# Side-chain swaps in a nanobody against S100-A5

Target, protein S100-A5: METPLEKALTTMVTTFHKYSGREGSKLTLSRKELKELIKKELCLGEMKESSIDDLMKSLDKNSDQEIDFKEYSVFLTMLCMAYNDFFLEDNK

Starting nanobody: QVQLVESGGALVQPGGSLRLSCAASGFDGLISVERWYRQAPGKEREWVAGMLVFAGRTSYEDSVKGRFTISRDDARNTVYLQMNSLKPEDTAVYYCNVSYMGSYWGQGTQVTVSS

Co-folded model of the target and the binder:
């Protein structure tokens, strides 16, 4: 049986490919695909174009305007750290 | 490079209201945690309010709940602290803090509540 944590890891992987695989041969997220992934899987509200641009800049280390799986994983880690930081303040 | 500039501190009477601003630049605000702290003379800096920006979740120190509201203008990358029903014990220097791959602080803005 897959544990809840293993299922979370699997979900992160399959979510990336759900959005990056739309062009067939691509194993990266475009800006549009990244925005759609965040909106549908993580964010409940509208996102501003400037927020996505800023996020792309911070994640896209090789400046090719695409987000590979490694960069996507860093994004999820950064977000997880923000949630944890906020949680720790509440438990002080 | 993260930069924070607080403004809006003033002298106000007890029961009055004040809105503090913190203009931020140099980071993606979407994945940050944004907070207000305060420090009265001779006392330790204490947490006042916080926001997990991505989720829009807010939290408050008990003594300010119902009186203070943290909010954000995403277009200006600016966070606010609306302070209502101010009391003399709210007198302090108020600091903006951003947690984004590190911890960054503004220079502070003075709020004085007195007759």
């Amino acid at each position: 049986m897959e544990t809840p944590l293993e299922k979370a890891l699997t979900t992160m992987v399959t979510t990336f490919h759900k959005y990056s695989g739309r062009e067939g041969s691509k194993l990266t997220l475009s800006r549009k695909e990244l925005k759609e992934l965040i909106k549908k899987e993580l964010c409940l509200g509208e996102m501003k174009e400037s927020s996505i641009d800023d996020l792309m800049k911070s994640l896209d280390k090789n400046s090719d305007q695409e987000i590979d799986f490694k960069e996507y994983s860093v994004f999820l880690t950064m977000l997880c750290m923000a949630y944890n930081d906020f949680f720790l303040e509440d438990n002080k | 490079q993260v930069q924070l500039v607080e403004s809006g501190g003033a002298l106000v009477q007890p029961g009055g209201s004040l809105r503090l601003s913190c203009a931020a630049s140099g980071f993606d605000g979407l994945i940050s945690v944004e907070r207000w702290y305060r420090q009265a003379p001779g006392k330790e800096r204490e947490w006042v309010a916080g926001m997990l920006v991505f989720a829009g979740r807010t939290s408050y120190e008990d003594s300010v709940k119902g009186r203070f509201t943290i909010s954000r203008d995403d277009a200006r990358n600016t966070v606010y602290l609306q302070m209502n029903s101010l009391k003399p014990e709210d007198t302090a220097v108020y600091y903006c803090n951003v947690s984004y791959m590190g911890s960054y602080w503004g220079q502070g803005t003075q709020v004085t509540v007195s007759s």

The site is largely helical. Target Ile38, Leu42, Met47, Leu55, Phe75, Met78 and Leu79 form a nonpolar surface that continues through Ala82, Tyr83 and Phe86, beside the acidic Asp85, Glu89 and Asp90. The nanobody meets it with all three binding loops, CDR1, CDR2 and CDR3. Numbering is sequential along each chain and follows no antibody scheme.

All structures and changes in binding described here are computed, not measured. Each mutant carries swaps in the nanobody and is compared with the working design, the best so far, from which it is made.

## 1. Leu52Tyr and Ser59Ile

The first swaps are Leu52Tyr and Ser59Ile: predicted binding worsens greatly. In CDR2, Leu52 rests against target Ala82, Tyr83 and Phe86, while Ser59 hydrogen-bonds to target Asp90. Tyrosine adds bulk and isoleucine lacks a hydroxyl, but the mutant cannot be placed reliably, so its contacts are unknown.

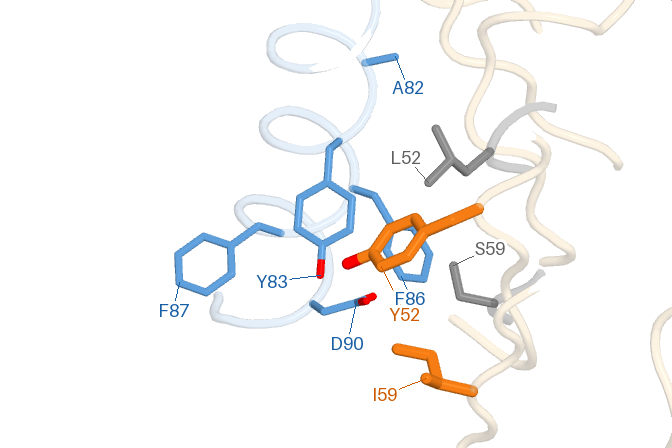
Leu52Tyr and Ser59Ile, with old side chains gray, new ones orange, and target residues, including Phe86 and Asp90, blue. The close-ups each come from a single predicted structure, whose polar contacts are dashed; the text goes by what most predictions agree on, which may be fewer bonds.

## 2. Arg35Asn and Leu52Pro

The Arg35Asn, Leu52Pro mutant looks like a step backward in predicted binding. Arg35 in CDR1 forms salt bridges with target Asp85 and Glu89, which neutral asparagine cannot replace, and proline may distort CDR2. No dependable structure confirms either effect.

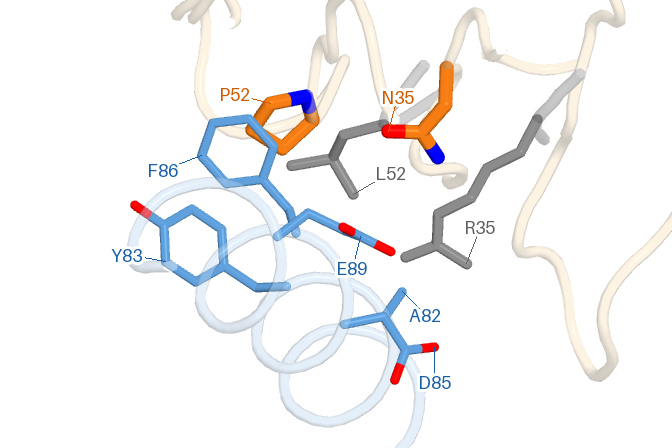
Arg35Asn and Leu52Pro with target Tyr83, Asp85 and Glu89.

## 3. Leu52Gln and Tyr100Asn

Leu52Gln with Tyr100Asn is expected, relative to the working design, to be very detrimental to binding. Tyr100 in CDR3 lies against target Met78. Both swaps put polar amides where nonpolar contacts were, a plausible cost, although the new arrangement is uncertain.

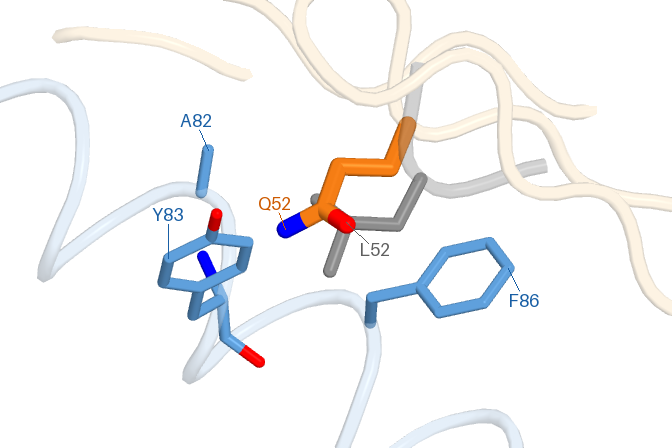
Leu52Gln with target Ala82, Tyr83 and Phe86.

## 4. Val33Ile and Leu52Phe

Consider Val33Ile and Leu52Phe: modelled binding falls sharply. Val33 in CDR1 shares target Ala82 and Phe86 with the nanobody's Leu52. Both replacements are larger but still hydrophobic, suggesting that shape matters here, though no convincing complex emerges to show crowding.

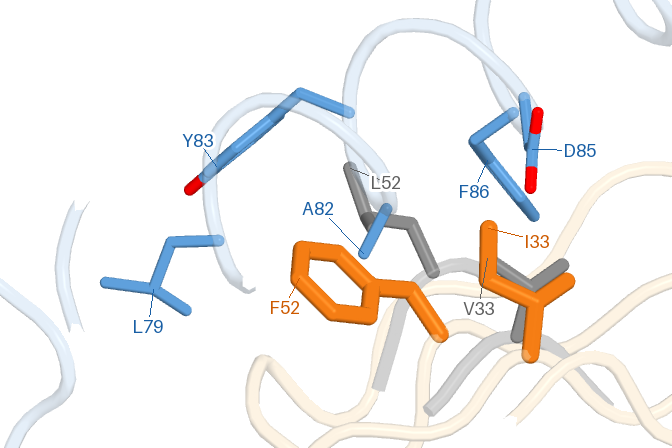
Val33Ile and Leu52Phe beside target Ala82 and Phe86.

## 5. Ile31Leu and Leu52Ser

The Ile31Leu, Leu52Ser mutant looks like a large predicted setback. Ile31 in CDR1 touches target Phe75 and Met78. Leucine keeps its nonpolar character, whereas serine at 52 gives up most of a hydrophobic side chain. The resulting contacts are unresolved.

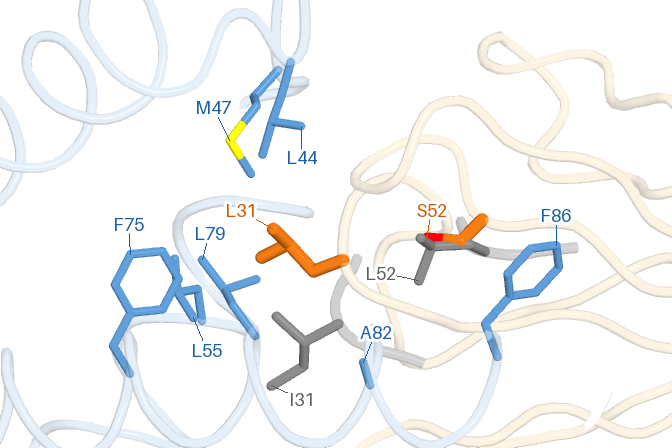
Ile31Leu and Leu52Ser with target Leu55, Phe75 and Phe86.

## 6. Asp28Pro, Leu52Val and Phe54Ser

Together, Asp28Pro, Leu52Val and Phe54Ser are predicted to harm binding severely. Asp28 in CDR1 only grazes the target, but Phe54 in CDR2 nestles among target Ile38, Leu42, Cys43 and Leu79. Shrinking both CDR2 side chains probably sacrifices packing, though the mutant's placement is unclear.

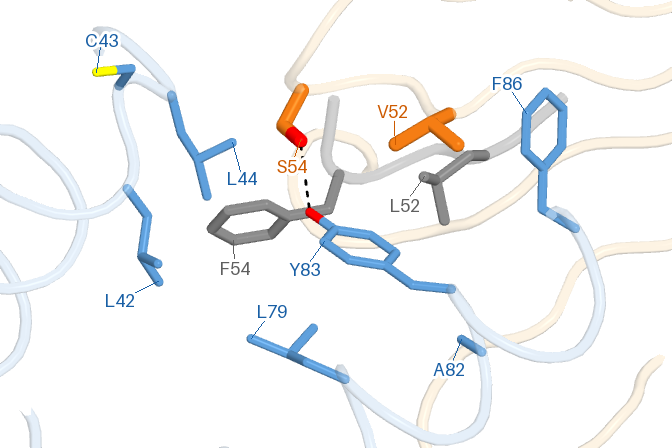
Leu52Val and Phe54Ser with target Leu42, Leu79 and Tyr83.

## 7. Gly50Ser, Leu52Tyr and Ala55Gln

Next come Gly50Ser, Leu52Tyr and Ala55Gln: computed binding is much poorer. Gly50 and Ala55 lightly brush target Phe86 and Tyr83, respectively. All three swaps enlarge CDR2 residues and may crowd the loop, but there is no trustworthy structure to inspect.

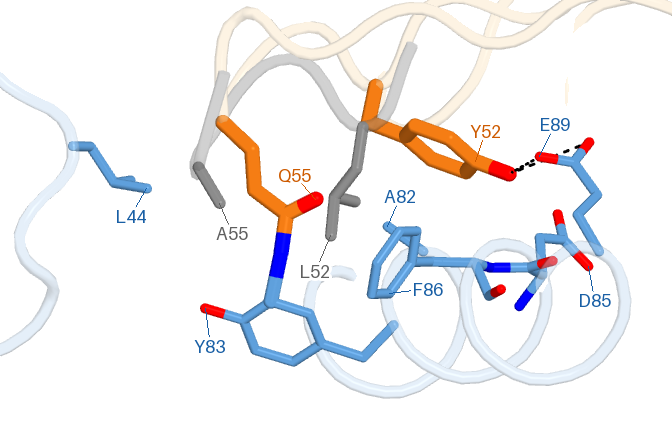
Leu52Tyr and Ala55Gln near target Leu44, Tyr83 and Phe86.

## 8. Ile31Leu and Arg35Phe

The Ile31Leu, Arg35Phe mutant looks like an improvement in predicted binding. Leu31 keeps target Phe75 and Met78 and also reaches Leu55 and Leu79, so its different branching may suit this nonpolar patch. Phe35 loses arginine's salt bridges and its hydrogen bond to the target Asp85 backbone, yet still leans on target Glu89. Nanobody Ser99 gains packing against target Asp85.

The salt bridges appear dispensable, although neither swap can be credited alone. Both enter the working design.

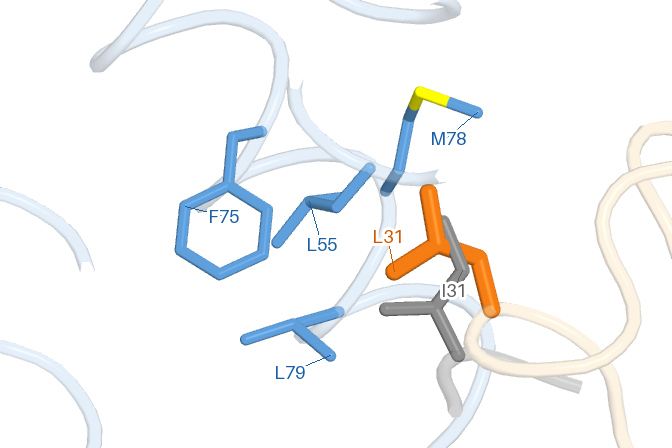
Ile31Leu with target Leu55, Phe75, Met78 and Leu79.

## 9. Asp28Gln, Phe35Tyr and Ser99Trp

Asp28Gln, Phe35Tyr and Ser99Trp are expected, relative to the new working design, to benefit binding. Gln28 trades a hydrogen bond to target Ser58 for one to the target Asp54 backbone, and lies along target Leu55 and Ser58. Tyr35 stays against target Glu89 and adds hydrogen bonds to the side chain and backbone of target Asp85. In CDR3, Trp99 preserves serine's hydrogen bond to that aspartate while covering target Met81 and Ala82.

Rings bearing a hydrogen-bond donor plausibly suit this border between nonpolar and acidic surface. All three swaps are kept.

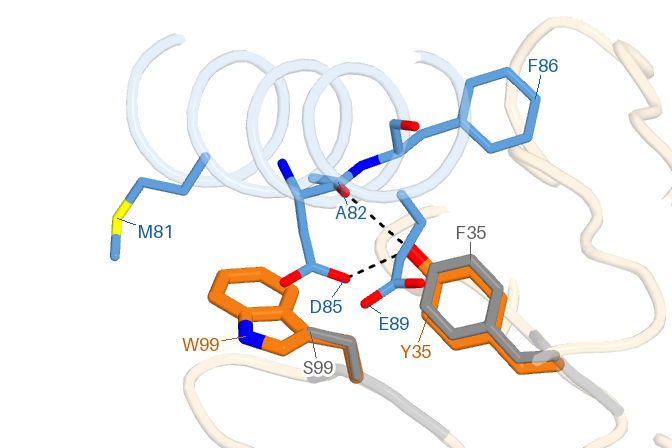
Phe35Tyr and Ser99Trp with target Met81, Asp85 and Glu89.

## 10. Gln28Asn and Phe54Tyr

With Gln28Asn and Phe54Tyr, predicted binding worsens. The shorter Asn28 loses the hydrogen bond to target Asp54 and only skims the surface. Tyr54 gains a hydrogen bond to the target Leu79 backbone but loses target Ile38, Leu42 and Phe75. That bond may not repay the lost packing.

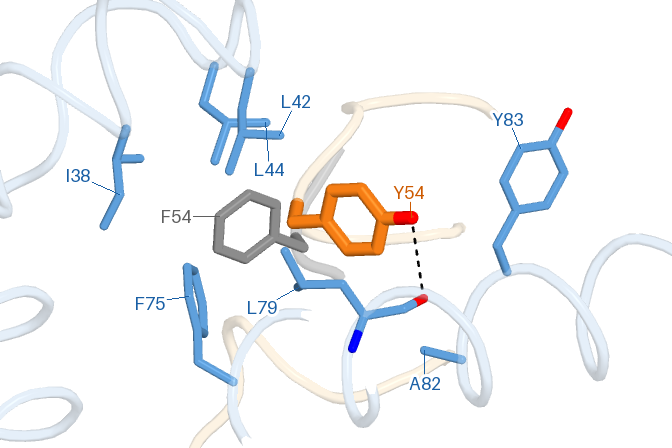
Phe54Tyr with target Ile38, Leu42, Phe75 and Leu79.

## 11. Leu31Tyr and Ser59Ala

The Leu31Tyr, Ser59Ala mutant looks like a step backward in modelled binding. Tyr31, although larger than leucine, loses target Phe75. Ala59 still touches target Phe86 but has no hydroxyl to offer target Asp90. Either loss could explain the decline.

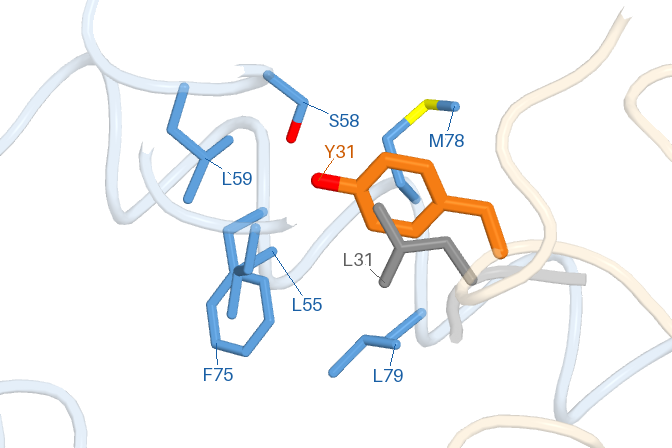
Leu31Tyr among target Leu55, Phe75 and Met78.

## 12. Leu31Phe and Leu52Glu

Leu31Phe with Leu52Glu is predicted to be strongly detrimental. Phenylalanine may fit poorly between target Leu55 and Phe75, and glutamate brings a charge, costly to bury, to the patch around target Phe86. Neither idea can be checked against a reliable complex.

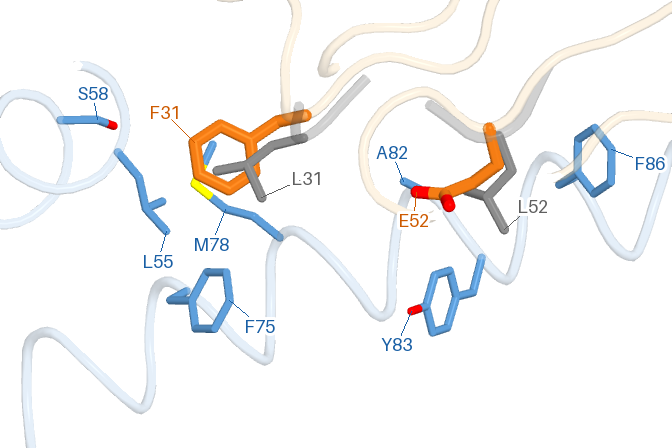
Leu31Phe and Leu52Glu with target Leu55, Phe75 and Phe86.

## 13. Tyr35Asn, Met51Trp and Phe54Ile

Here the swaps are Tyr35Asn, Met51Trp and Phe54Ile: computed binding drops steeply. Nanobody positions 35 and 99 both lose their hydrogen bonds to target Asp85. Ile54 touches target Cys43, Leu79 and Tyr83 but abandons Ile38, Leu42, Leu44 and Phe75. Trp51 in CDR2, like methionine, scarcely reaches target Phe86. A new contact between nanobody Asp74 and target Lys48 apparently cannot compensate.

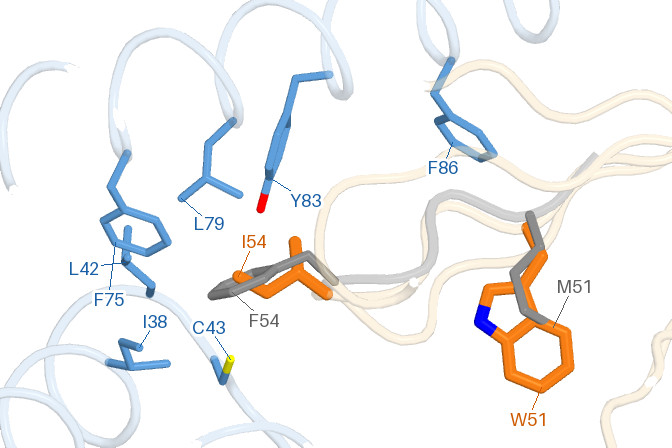
Met51Trp and Phe54Ile with target Ile38, Leu79 and Phe86.

## 14. Leu30Tyr, Leu31Arg and Tyr35Ser

The Leu30Tyr, Leu31Arg, Tyr35Ser mutant looks like a major loss in predicted binding. Leu30 in CDR1 sits against target Met47, Ser51 and Leu55. The new contacts are uncertain, but Arg31 would put charge on a nonpolar surface, and Ser35 is probably too short to reach target Asp85.

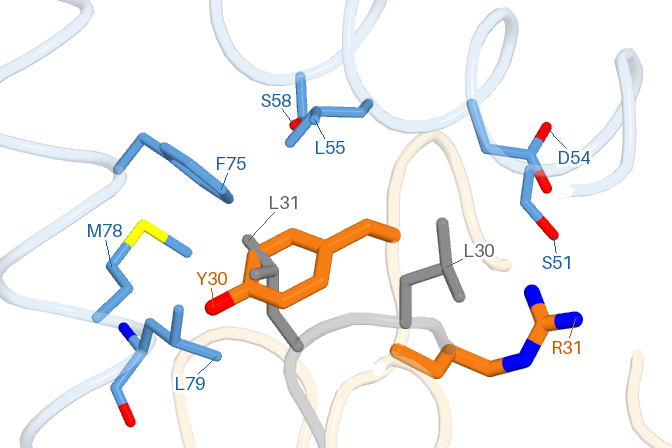
Leu30Tyr and Leu31Arg near target Ser51, Leu55 and Phe75.

## 15. Gly29Pro and Arg57Lys

Gly29Pro with Arg57Lys is expected to benefit binding. Position 29 in CDR1 has no persistent target contact before or after, and Lys57 in CDR2 rests on target Phe86 as arginine does. The contacts therefore do not explain the gain, though proline might stiffen its loop in a useful shape. Both swaps join the working design.

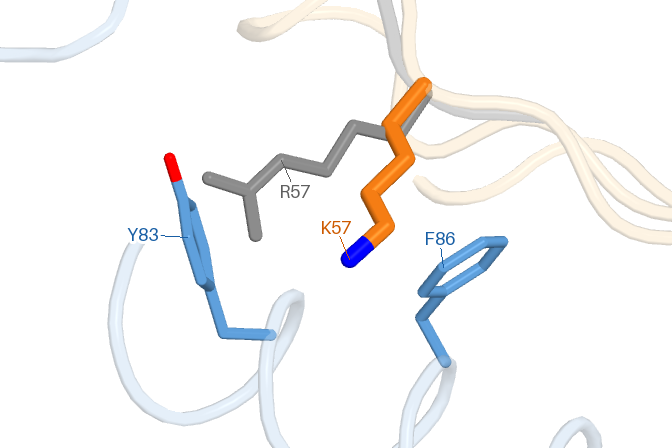
Arg57Lys beside target Tyr83 and Phe86.

## 16. Ala55Thr and Ser59Asn

For Ala55Thr and Ser59Asn, the prediction is that binding worsens. Thr55 makes firmer contact with target Leu44, and Asn59 retains both target partners, Phe86 and Asp90. Nanobody Gln28 and Phe54 also pick up target Ser58 and Met47, respectively. These contacts leave the decline unexplained.

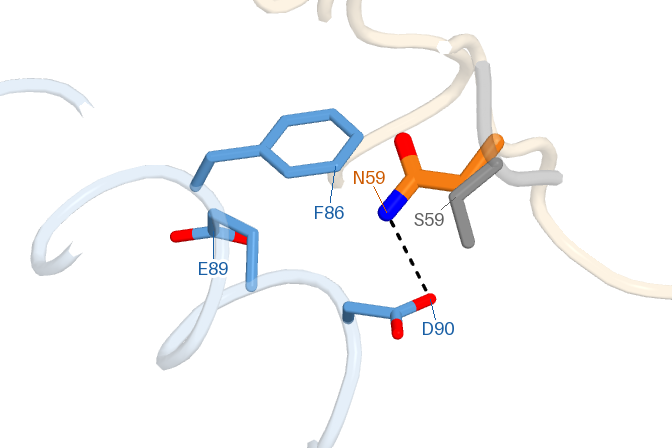
Ser59Asn with target Phe86, Glu89 and Asp90.

## 17. Leu52Ser and Gly56Gln

The Leu52Ser, Gly56Gln mutant looks like a long step backward in computed binding. Ser52 keeps target Phe86 but loses Ala82 and Tyr83. In CDR2, where Gly56 only grazes target Gly45, glutamine meets target Leu44 and hydrogen-bonds to the Cys43 backbone. Nanobody Leu30 exchanges target Ser51 and Leu55 for Leu44, Phe75 and Leu79, suggesting that the disturbance spreads to CDR1.

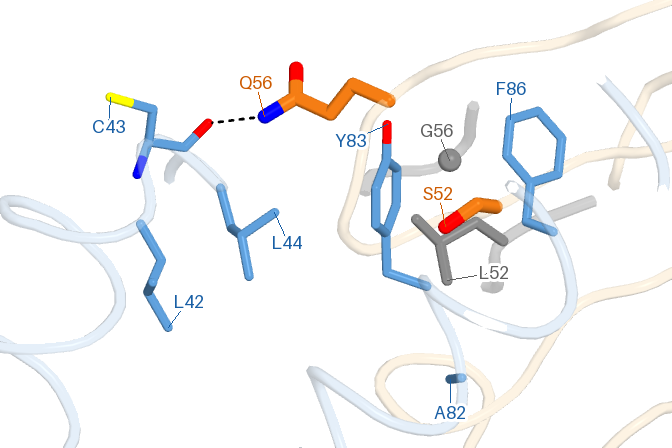
Leu52Ser and Gly56Gln with target Cys43, Leu44 and Phe86.

## 18. Leu52Tyr and Phe54Arg

Leu52Tyr with Phe54Arg is predicted to be highly detrimental. Phe54 occupies the hydrophobic cluster around target Leu42, Phe75 and Leu79, where a charged arginine would probably be ill suited. Tyrosine may also crowd position 52, but the mutant finds no well-defined placement.

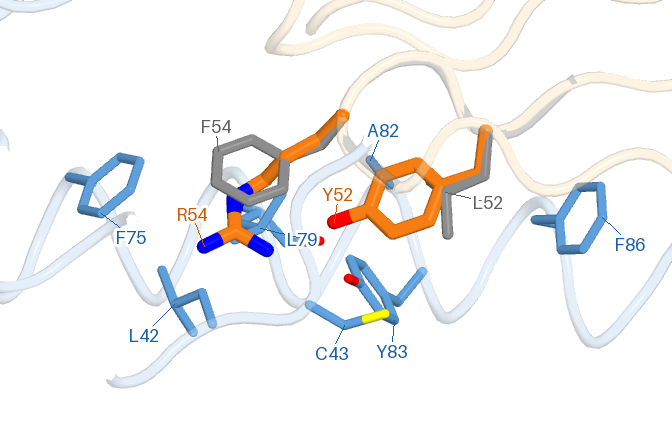
Leu52Tyr and Phe54Arg laid onto the working design's pose, with target Leu42, Leu79 and Phe86.

## 19. Leu31Arg, Gly56Asp and Trp99Tyr

Take Leu31Arg, Gly56Asp and Trp99Tyr: modelled binding worsens greatly. Arg31 would bring charge toward target Phe75, Asp56 may restrict CDR2, and Tyr99 may not reproduce tryptophan's fit against target Met81 and Asp85. Without a credible complex, these remain inferences.

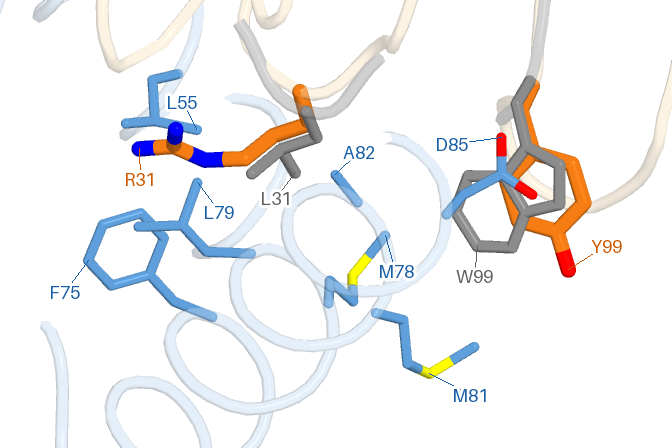
Leu31Arg and Trp99Tyr laid onto the working design's pose, with target Phe75, Met81 and Asp85.

## What S100-A5 wants from a binder

The best design overall is mutant 15: QVQLVESGGALVQPGGSLRLSCAASGFQPLLSVEYWYRQAPGKEREWVAGMLVFAGKTSYEDSVKGRFTISRDDARNTVYLQMNSLKPEDTAVYYCNVWYMGSYWGQGTQVTVSS

It carries Asp28Gln, Gly29Pro, Ile31Leu, Arg35Tyr, Arg57Lys and Ser99Trp. Its interface is modelled with confidence, and its predicted binding is far better than that of the starting nanobody.

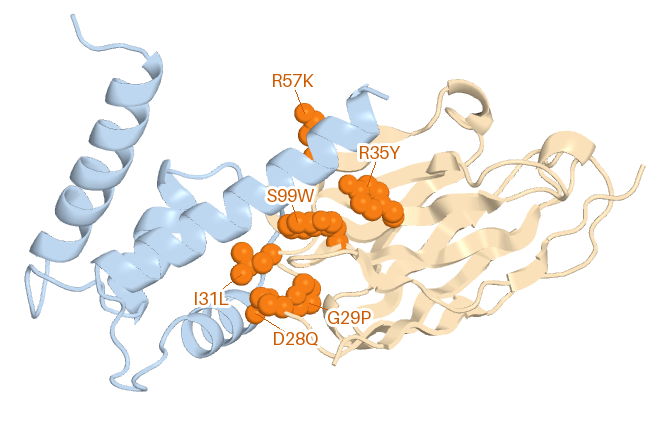
The final complex, with the target pale blue, the nanobody pale orange and changed side chains as orange spheres.

The predictions favor a closely fitted hydrophobic core: nanobody Leu30 and Leu31 against target Leu55, Phe54 in the cluster around target Leu42 and Leu79, and Val33 and Leu52 against target Ala82 and Phe86. Every mutant that replaces Leu52 or Phe54 fares worse, although each also carries other swaps.

At the acidic edge, they favor neutral hydrogen-bond donors: Tyr35 and Trp99 for target Asp85, framework Tyr37 for target Glu89, and Ser59 for target Asp90. Gln28, Pro29 and Lys57 belong to favorable combinations, with their individual worth unknown.

The predictions argue against charge at nanobody positions 31, 52 and 54, aromatic rings at 31 or 52, and short polar side chains at 35. They also caution against giving up nonpolar packing to gain a hydrogen bond.